An isoleucine stands out from a helix on our target, with a glutamate and an arginine close by. The protein is NADH dehydrogenase [ubiquinone] 1 alpha subcomplex assembly factor 3, from Hyphomicrobiales, and facing it is a minibinder of 66 residues.

Here is the target: MAERPSTPFLPRQVPVGGYSERFFHFAGMSHDGSLLALPSGMSAWPVESFSALTTSDLAPVIAEARAFDLLILGTGRDPAHLPERMKVALRNAGIRFELMPTPAAASTYNILLGEGRPVAAALIAF

And here is the starting binder: DFFDSYYDSYEFAKKDFIYAAATLRRIYYREDGEDLSKEEIEKKFLRALKKLRRQYIRFLRSQENQ

Here is the predicted structure of the unmutated complex.
Amino acid sequence: MAERPSTPFLPRQVPVGGYSERFFHFAGMSHDGSLLALPSGMSAWPVESFSALTTSDLAPVIAEARAFDLLILGTGRDPAHLPERMKVALRNAGIRFELMPTPAAASTYNILLGEGRPVAAALIAF
Amino acid sequence: DFFDSYYDSYEFAKKDFIYAAATLRRIYYREDGEDLSKEEIEKKFLRALKKLRRQYIRFLRSQENQ
């Protein structure tokens, strides 16, 4: 139950083409719920809301820390702060991060991805 | 009803645009500043703003089509 799927939707990062309600649209697909865009690909992120986020939910992101140096974290509808323990976990992995509402995060990720920058996104659906 | 949703979407997009633009500006000046002149960074940032604005319009339209 707490484990995320090991197989991504796609084996590479792609731009997020749209977001409406709780759905992310990319590469002709629609995904209901939170989304990870990691160097290994696009996959489901089983996090229901930013307030439900735990440090263990960051494990898939931290596992790929050697493949990117910036995380764009979409906090859902409203801006939010990470608890200190989560900031420490990301910092210890060498990951710089920026928090912003999810639509802004998807757009920022798209721009940075298009520049060829080593970026990851973790996007809370709202 | 459609027009009310459309206006709310533009105000939402404006807030998100500001957050994204501020983040991109920090990244470009902090990380690209040793490789590019100030003028080159400003051009890059302005191009990114144009792309960002277009993406927000696409997000708004995709939300309306749901």

Every structure and binding effect I describe is inferred by computation, and none is measured.

That isoleucine is I111. The binder's first helix lays L24 against it and I27 against the target's nearby L70 and L112, while its second helix adds K51 and L52. Around this greasy patch, the target's E98, R96 and R117 form salt bridges with the binder. Each variant is built from, and compared with, the best design so far, which I call the parent sequence.

We begin with Y28K, whose complex is predicted to be looser than the parent's. The tyrosine, on the first helix, rests against the target's E115 and hydrogen-bonds to it. Lysine offers a salt bridge instead, but binder I27 and D32 lose touch with target R117, so the new charge pair apparently fails to cover the cost.

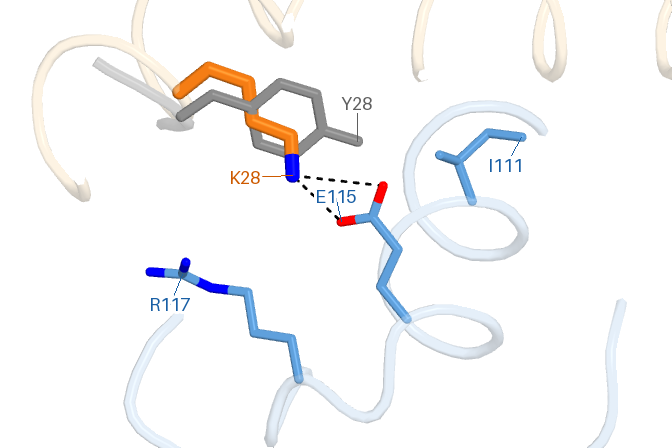
Y28K, with the old side chain gray, the new one orange, and target I111, E115 and R117 blue. The close-ups each come from a single predicted structure, whose polar contacts are dashed; the text goes by what most predictions agree on, which may be fewer bonds.

Placed in the parent sequence, I27D seems strongly unfavorable to predicted binding. The isoleucine nestles against target L70, L112 and R117; with aspartate, the binder cannot be placed reliably. Burying a charge beside two leucines is the likely problem.

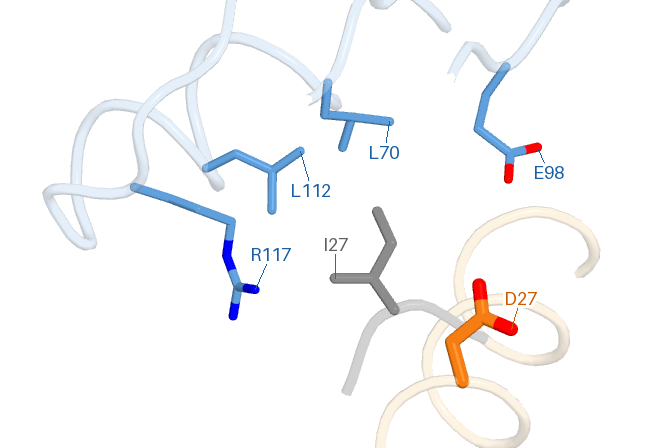
I27D laid onto the parent's pose, near target L70, E98, L112 and R117.

Following K51R and F59M, both on the second helix, modelled binding is essentially unaltered. Arginine leans on target I111 as lysine does. Methionine keeps the phenylalanine's contacts with target G18 and Y19, trading A106 and S107 for V16. Neither change is kept.

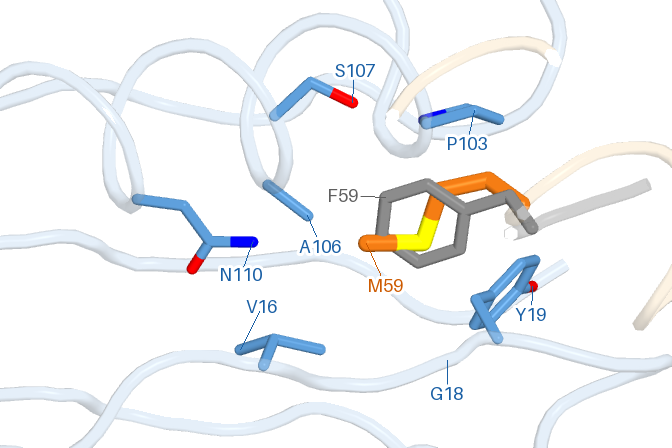
F59M among target V16, G18, Y19, A106 and S107.

With A20R and L24Q, the predicted interface is far worse than the parent's, and no dependable arrangement emerges. In the parent, the alanine grazes target A104 and T108, and the leucine covers T108, I111 and L112. Crowding by arginine or the polarity of glutamine could each be responsible.

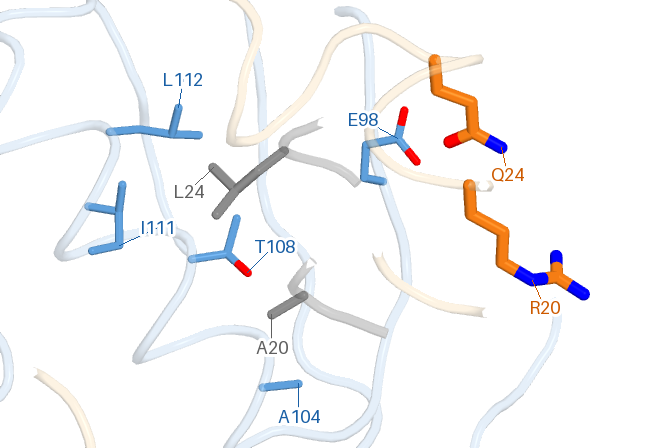
A20R and L24Q laid onto the parent's pose, near target A104, T108, I111 and L112.

The complex bearing K44A is expected to be looser. That may surprise you, because this second-helix lysine sits near target R117, and alanine removes a pairing of like charges. Binder L24 loses target T108, however, and binder F59 loses target Y19, so the cost may be indirect.

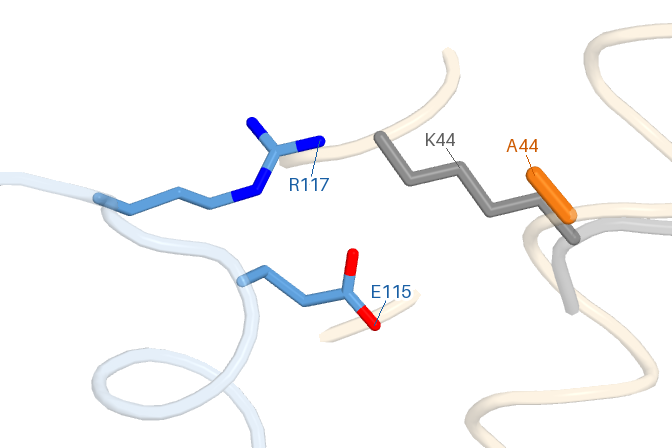
K44A beside target E115 and R117.

D32L, in the loop between the binder's helices, seems inconsequential for predicted binding. A salt bridge to target R117 gives way to a glancing touch, and binder L24 slips off its partners. That bridge looks dispensable, perhaps because water competes for charges at the rim.

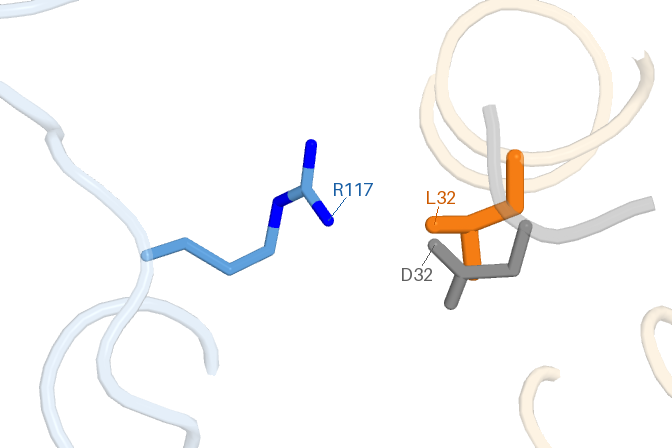
D32L beside target R117.

Following L24Y and Q55V, computed binding is sharply reduced, with no trustworthy placement. Tyrosine may be too bulky for the leucine's seat on the target helix, while valine cannot make the glutamine's hydrogen bond to target N110. We cannot separate the two effects.

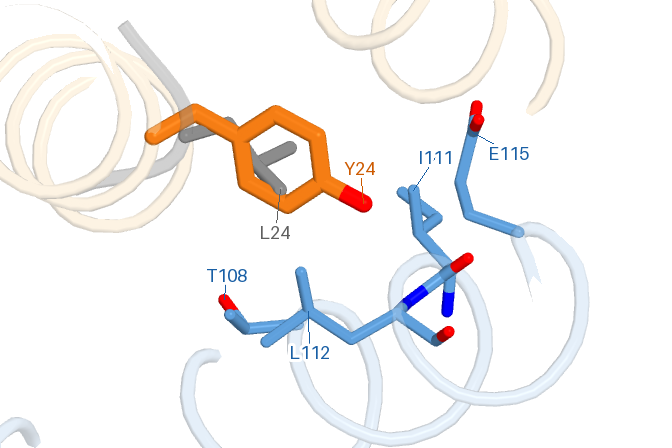
L24Y with target T108, I111, L112 and E115.

For L24N with L52I, the modelled interface is far worse than the parent's, and its geometry is uncertain. Both leucines normally touch target I111, one from each helix. Asparagine is polar and isoleucine branches closer to the backbone, so either could spoil that fit.

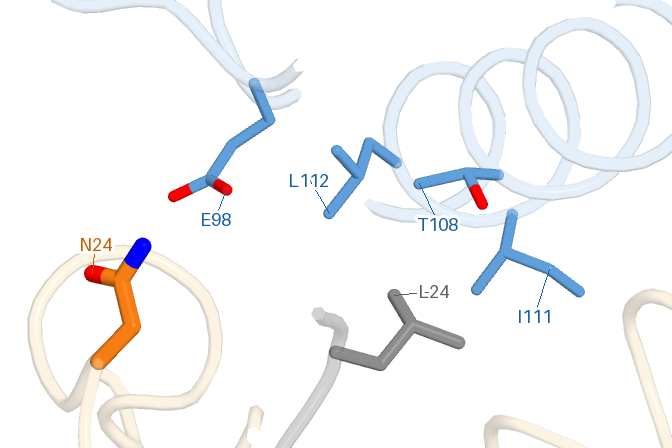
L24N laid onto the parent's pose, near target T108, I111 and L112.

The binder bearing E31V and A48Y is predicted to form a much looser complex, with no clear seating. Valine cannot replace the glutamate's salt bridges to target R96 and R117, and tyrosine puts a large ring where alanine just brushes target I111. Lost attraction, crowding or both may matter.

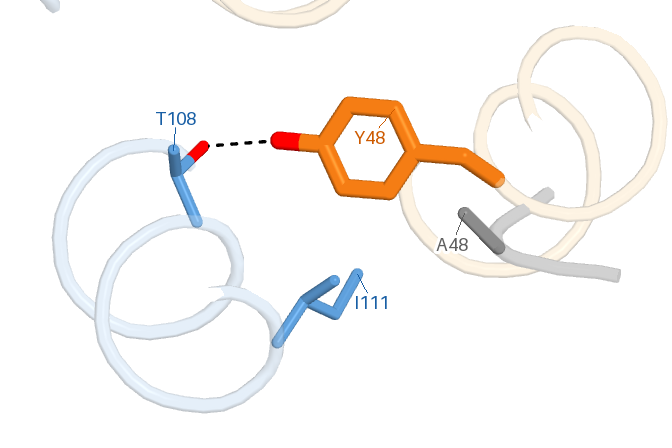
A48Y beside target T108 and I111.

It seems that F12M makes little difference to computed binding. This first-helix phenylalanine has no stable partner, and methionine only skims target R77. Binder I27 exchanges target R117 for E98, and binder L24 loses some packing, without evident cost.

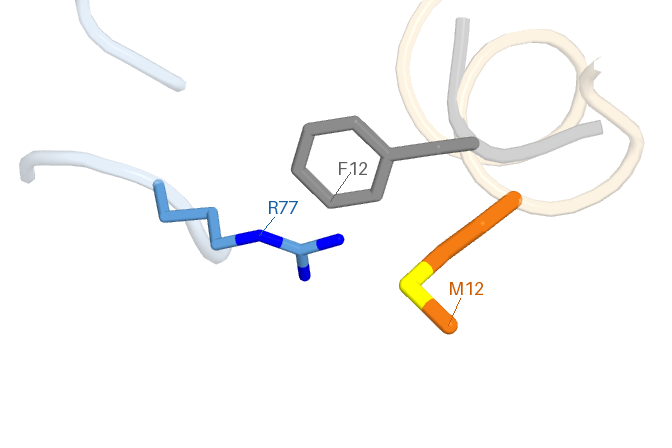
F12M near target R77, with the old binder laid onto the new pose.

After D16I, predicted binding is about the same. The aspartate, on the first helix, hardly reaches target P101 and A104, whereas isoleucine settles against P79 and P101. Prolines suit a nonpolar neighbor, but binder L24 loses its packing, which may offset the gain.

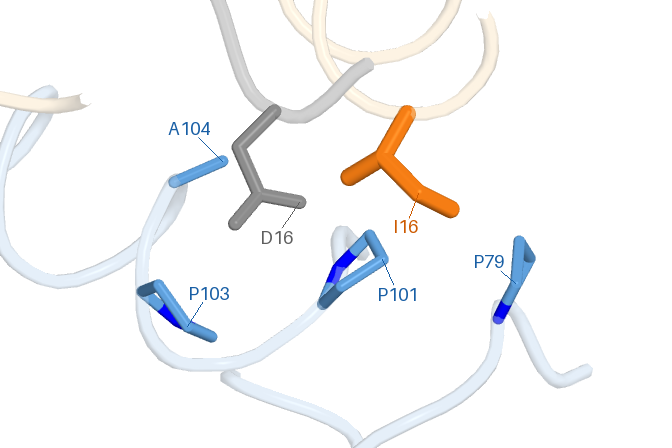
D16I among target P79, P101, P103 and A104.

The interface for the binder's Y19S is expected to be roughly equal to the parent's. Serine gives up the ring's contacts with target P79 and M100. The binder shifts, its L24 disengages, and its F3 finds the target's own Y19, possibly in compensation.

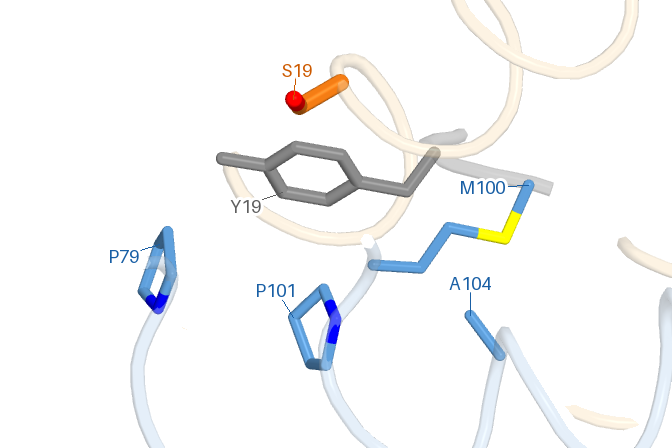
Binder Y19S near target P79, M100, P101 and A104.

With L24R and A48F, the complex is predicted to be far looser, and the binder finds no convincing position. Both original residues face target I111, so added charge and bulk probably fit poorly there, although neither change is tested alone.

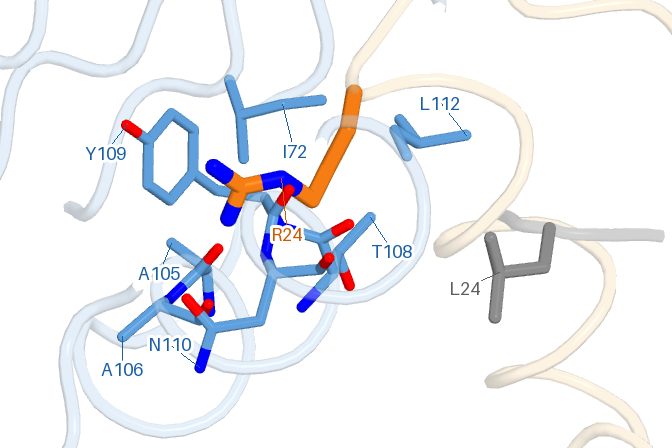
L24R laid onto the parent's pose, near target T108, Y109 and L112.

K44T appears unfavorable to modelled binding. Unlike the lysine near target R117, threonine has no lasting neighbor across the interface. The binder moves, losing packing against target T108, E115 and R117. Since alanine also fares worse, the long, charged lysine may help position this region. Our parent is still the starting design.

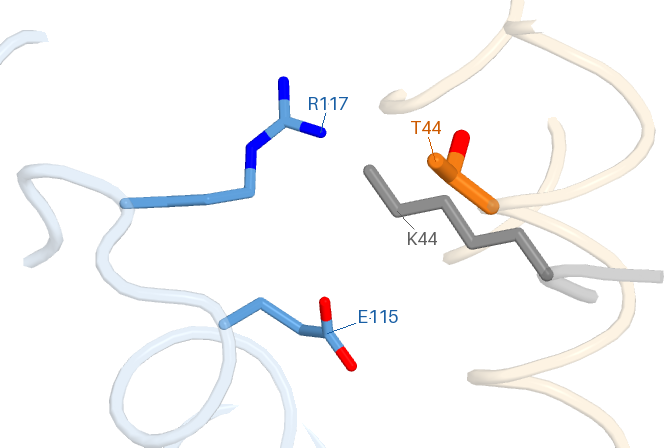
K44T beside target E115 and R117.

Following D16N, predicted binding is enhanced. Where aspartate makes only faint contact, asparagine lies against target P103 and A104 and hydrogen-bonds to the A104 backbone. Its amide can donate a hydrogen bond, which neither the aspartate nor the isoleucine side chain can, and that may be the difference. The binder also resettles, bringing its F12 to target R77, its A20 to target A104, and its K44 into a salt bridge with target E115. This becomes the parent sequence.

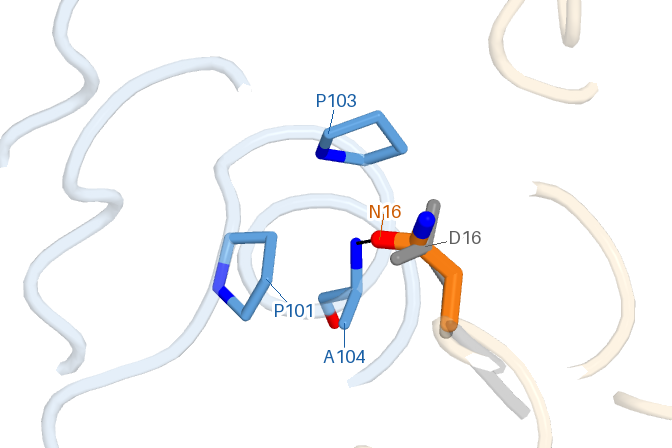
D16N with target P101, P103 and A104.

For S5W, the computed interface is about as good as the new parent's. Serine, in the binder's opening loop, has no regular partner, while tryptophan spreads across target V16, G18, Y19, P103 and A106. The contacts do not explain why this brings no gain, and serine stays.

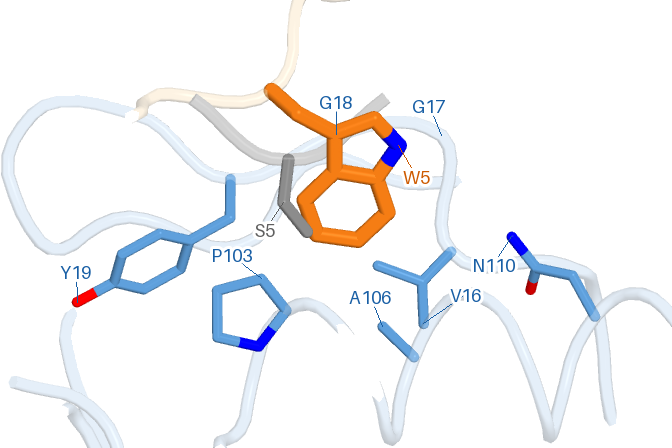
S5W among target V16, G18, Y19, P103 and A106.

The complex bearing N16K is expected to be looser than the parent's. Lysine leaves target P103 and A104 for a salt bridge with D78 and a hydrogen bond to the backbone of R77, close to that arginine's positive charge. The binder shifts, and its F12 and Y19 lose some packing. The short, neutral amide seems the better fit.

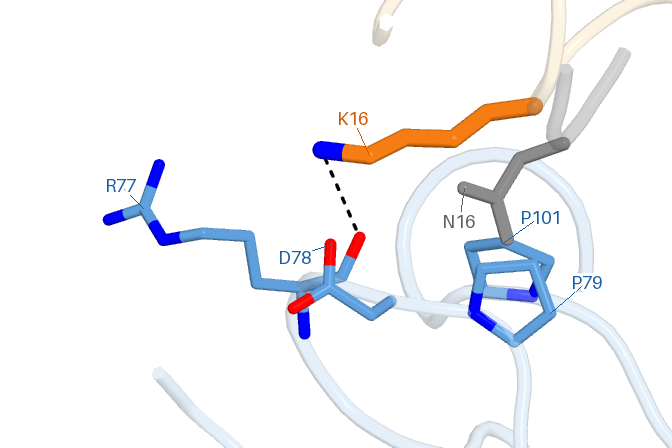
N16K near target R77, D78, P79 and P101, with the old binder laid onto the new pose.

Together, F2M and Q55I seem favorable to predicted binding. Methionine grazes target G17, where phenylalanine has no steady contact. The glutamine, which in this parent hydrogen-bonds to target S107, gives way to an isoleucine that scarcely reaches it. Binder D4 gains a backbone hydrogen bond with target Y19, so the benefit may lie in how the opening loop settles. Neither change can claim it alone, and both are carried forward.

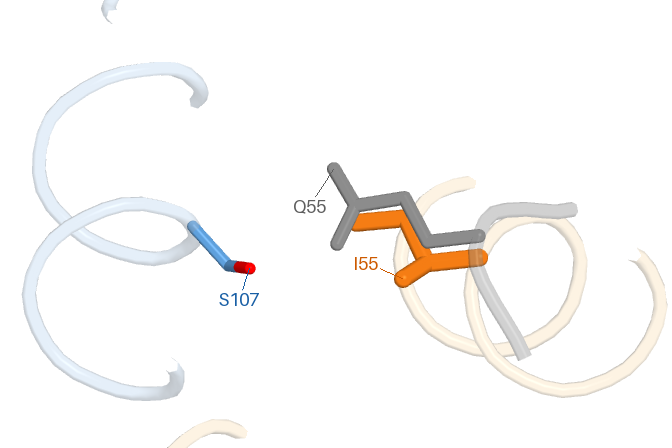
Q55I beside target S107.

Following I41A, modelled binding is reduced. Neither side chain at this second-helix position holds on to the target, yet binder D4 loses its backbone bonds to target G17 and Y19. Perhaps the isoleucine supports the binder's own fold. It stays.

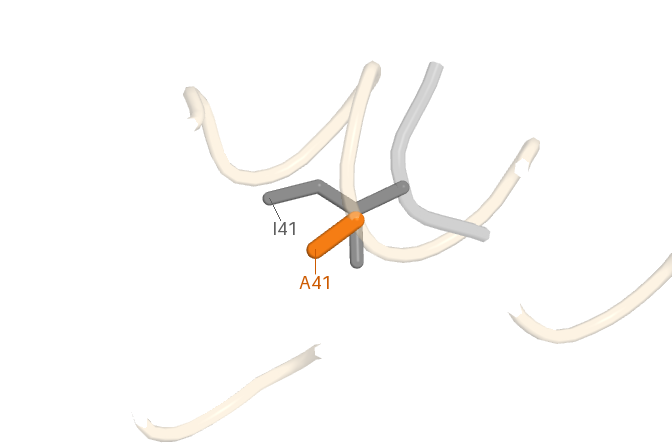
I41A, with no target residue close enough to be drawn.

The best design overall therefore carries F2M, D16N and Q55I, and it is predicted to bind far better than the start, through a confidently modelled interface.

Here is its sequence: DMFDSYYDSYEFAKKNFIYAAATLRRIYYREDGEDLSKEEIEKKFLRALKKLRRIYIRFLRSQENQ

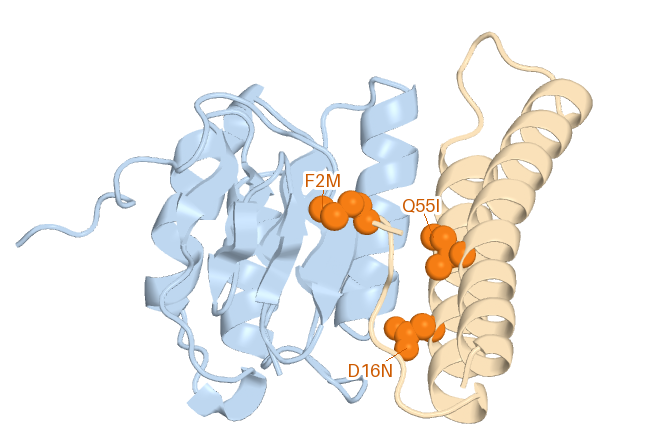
The final complex, with the target pale blue, the binder pale orange, and side chains that differ from the start as orange spheres.

So what does this target want? The predictions favor aliphatic side chains at binder positions 24, 27 and 52, against target L70, I111 and L112, with small alanines at 20 and 48. The evidence is cleanest for position 27, since the others change only in pairs, and the packing of L24 sometimes lapses without penalty. At binder position 16, they favor a short, neutral hydrogen-bond donor that reaches the backbone of target A104.

Around the edge, they favor binder Y28 and K44 beside target E115, and the pairing of binder M2 and I55, with the opening loop bonded backbone to backbone to target G17 and Y19. The favored design also keeps its E31 against target R96 and R117, and its R26 and R30 against target E98. The predictions argue against putting charge, polarity or bulky rings into the central patch, trimming binder I41, or assuming that extra contacts must mean a tighter complex.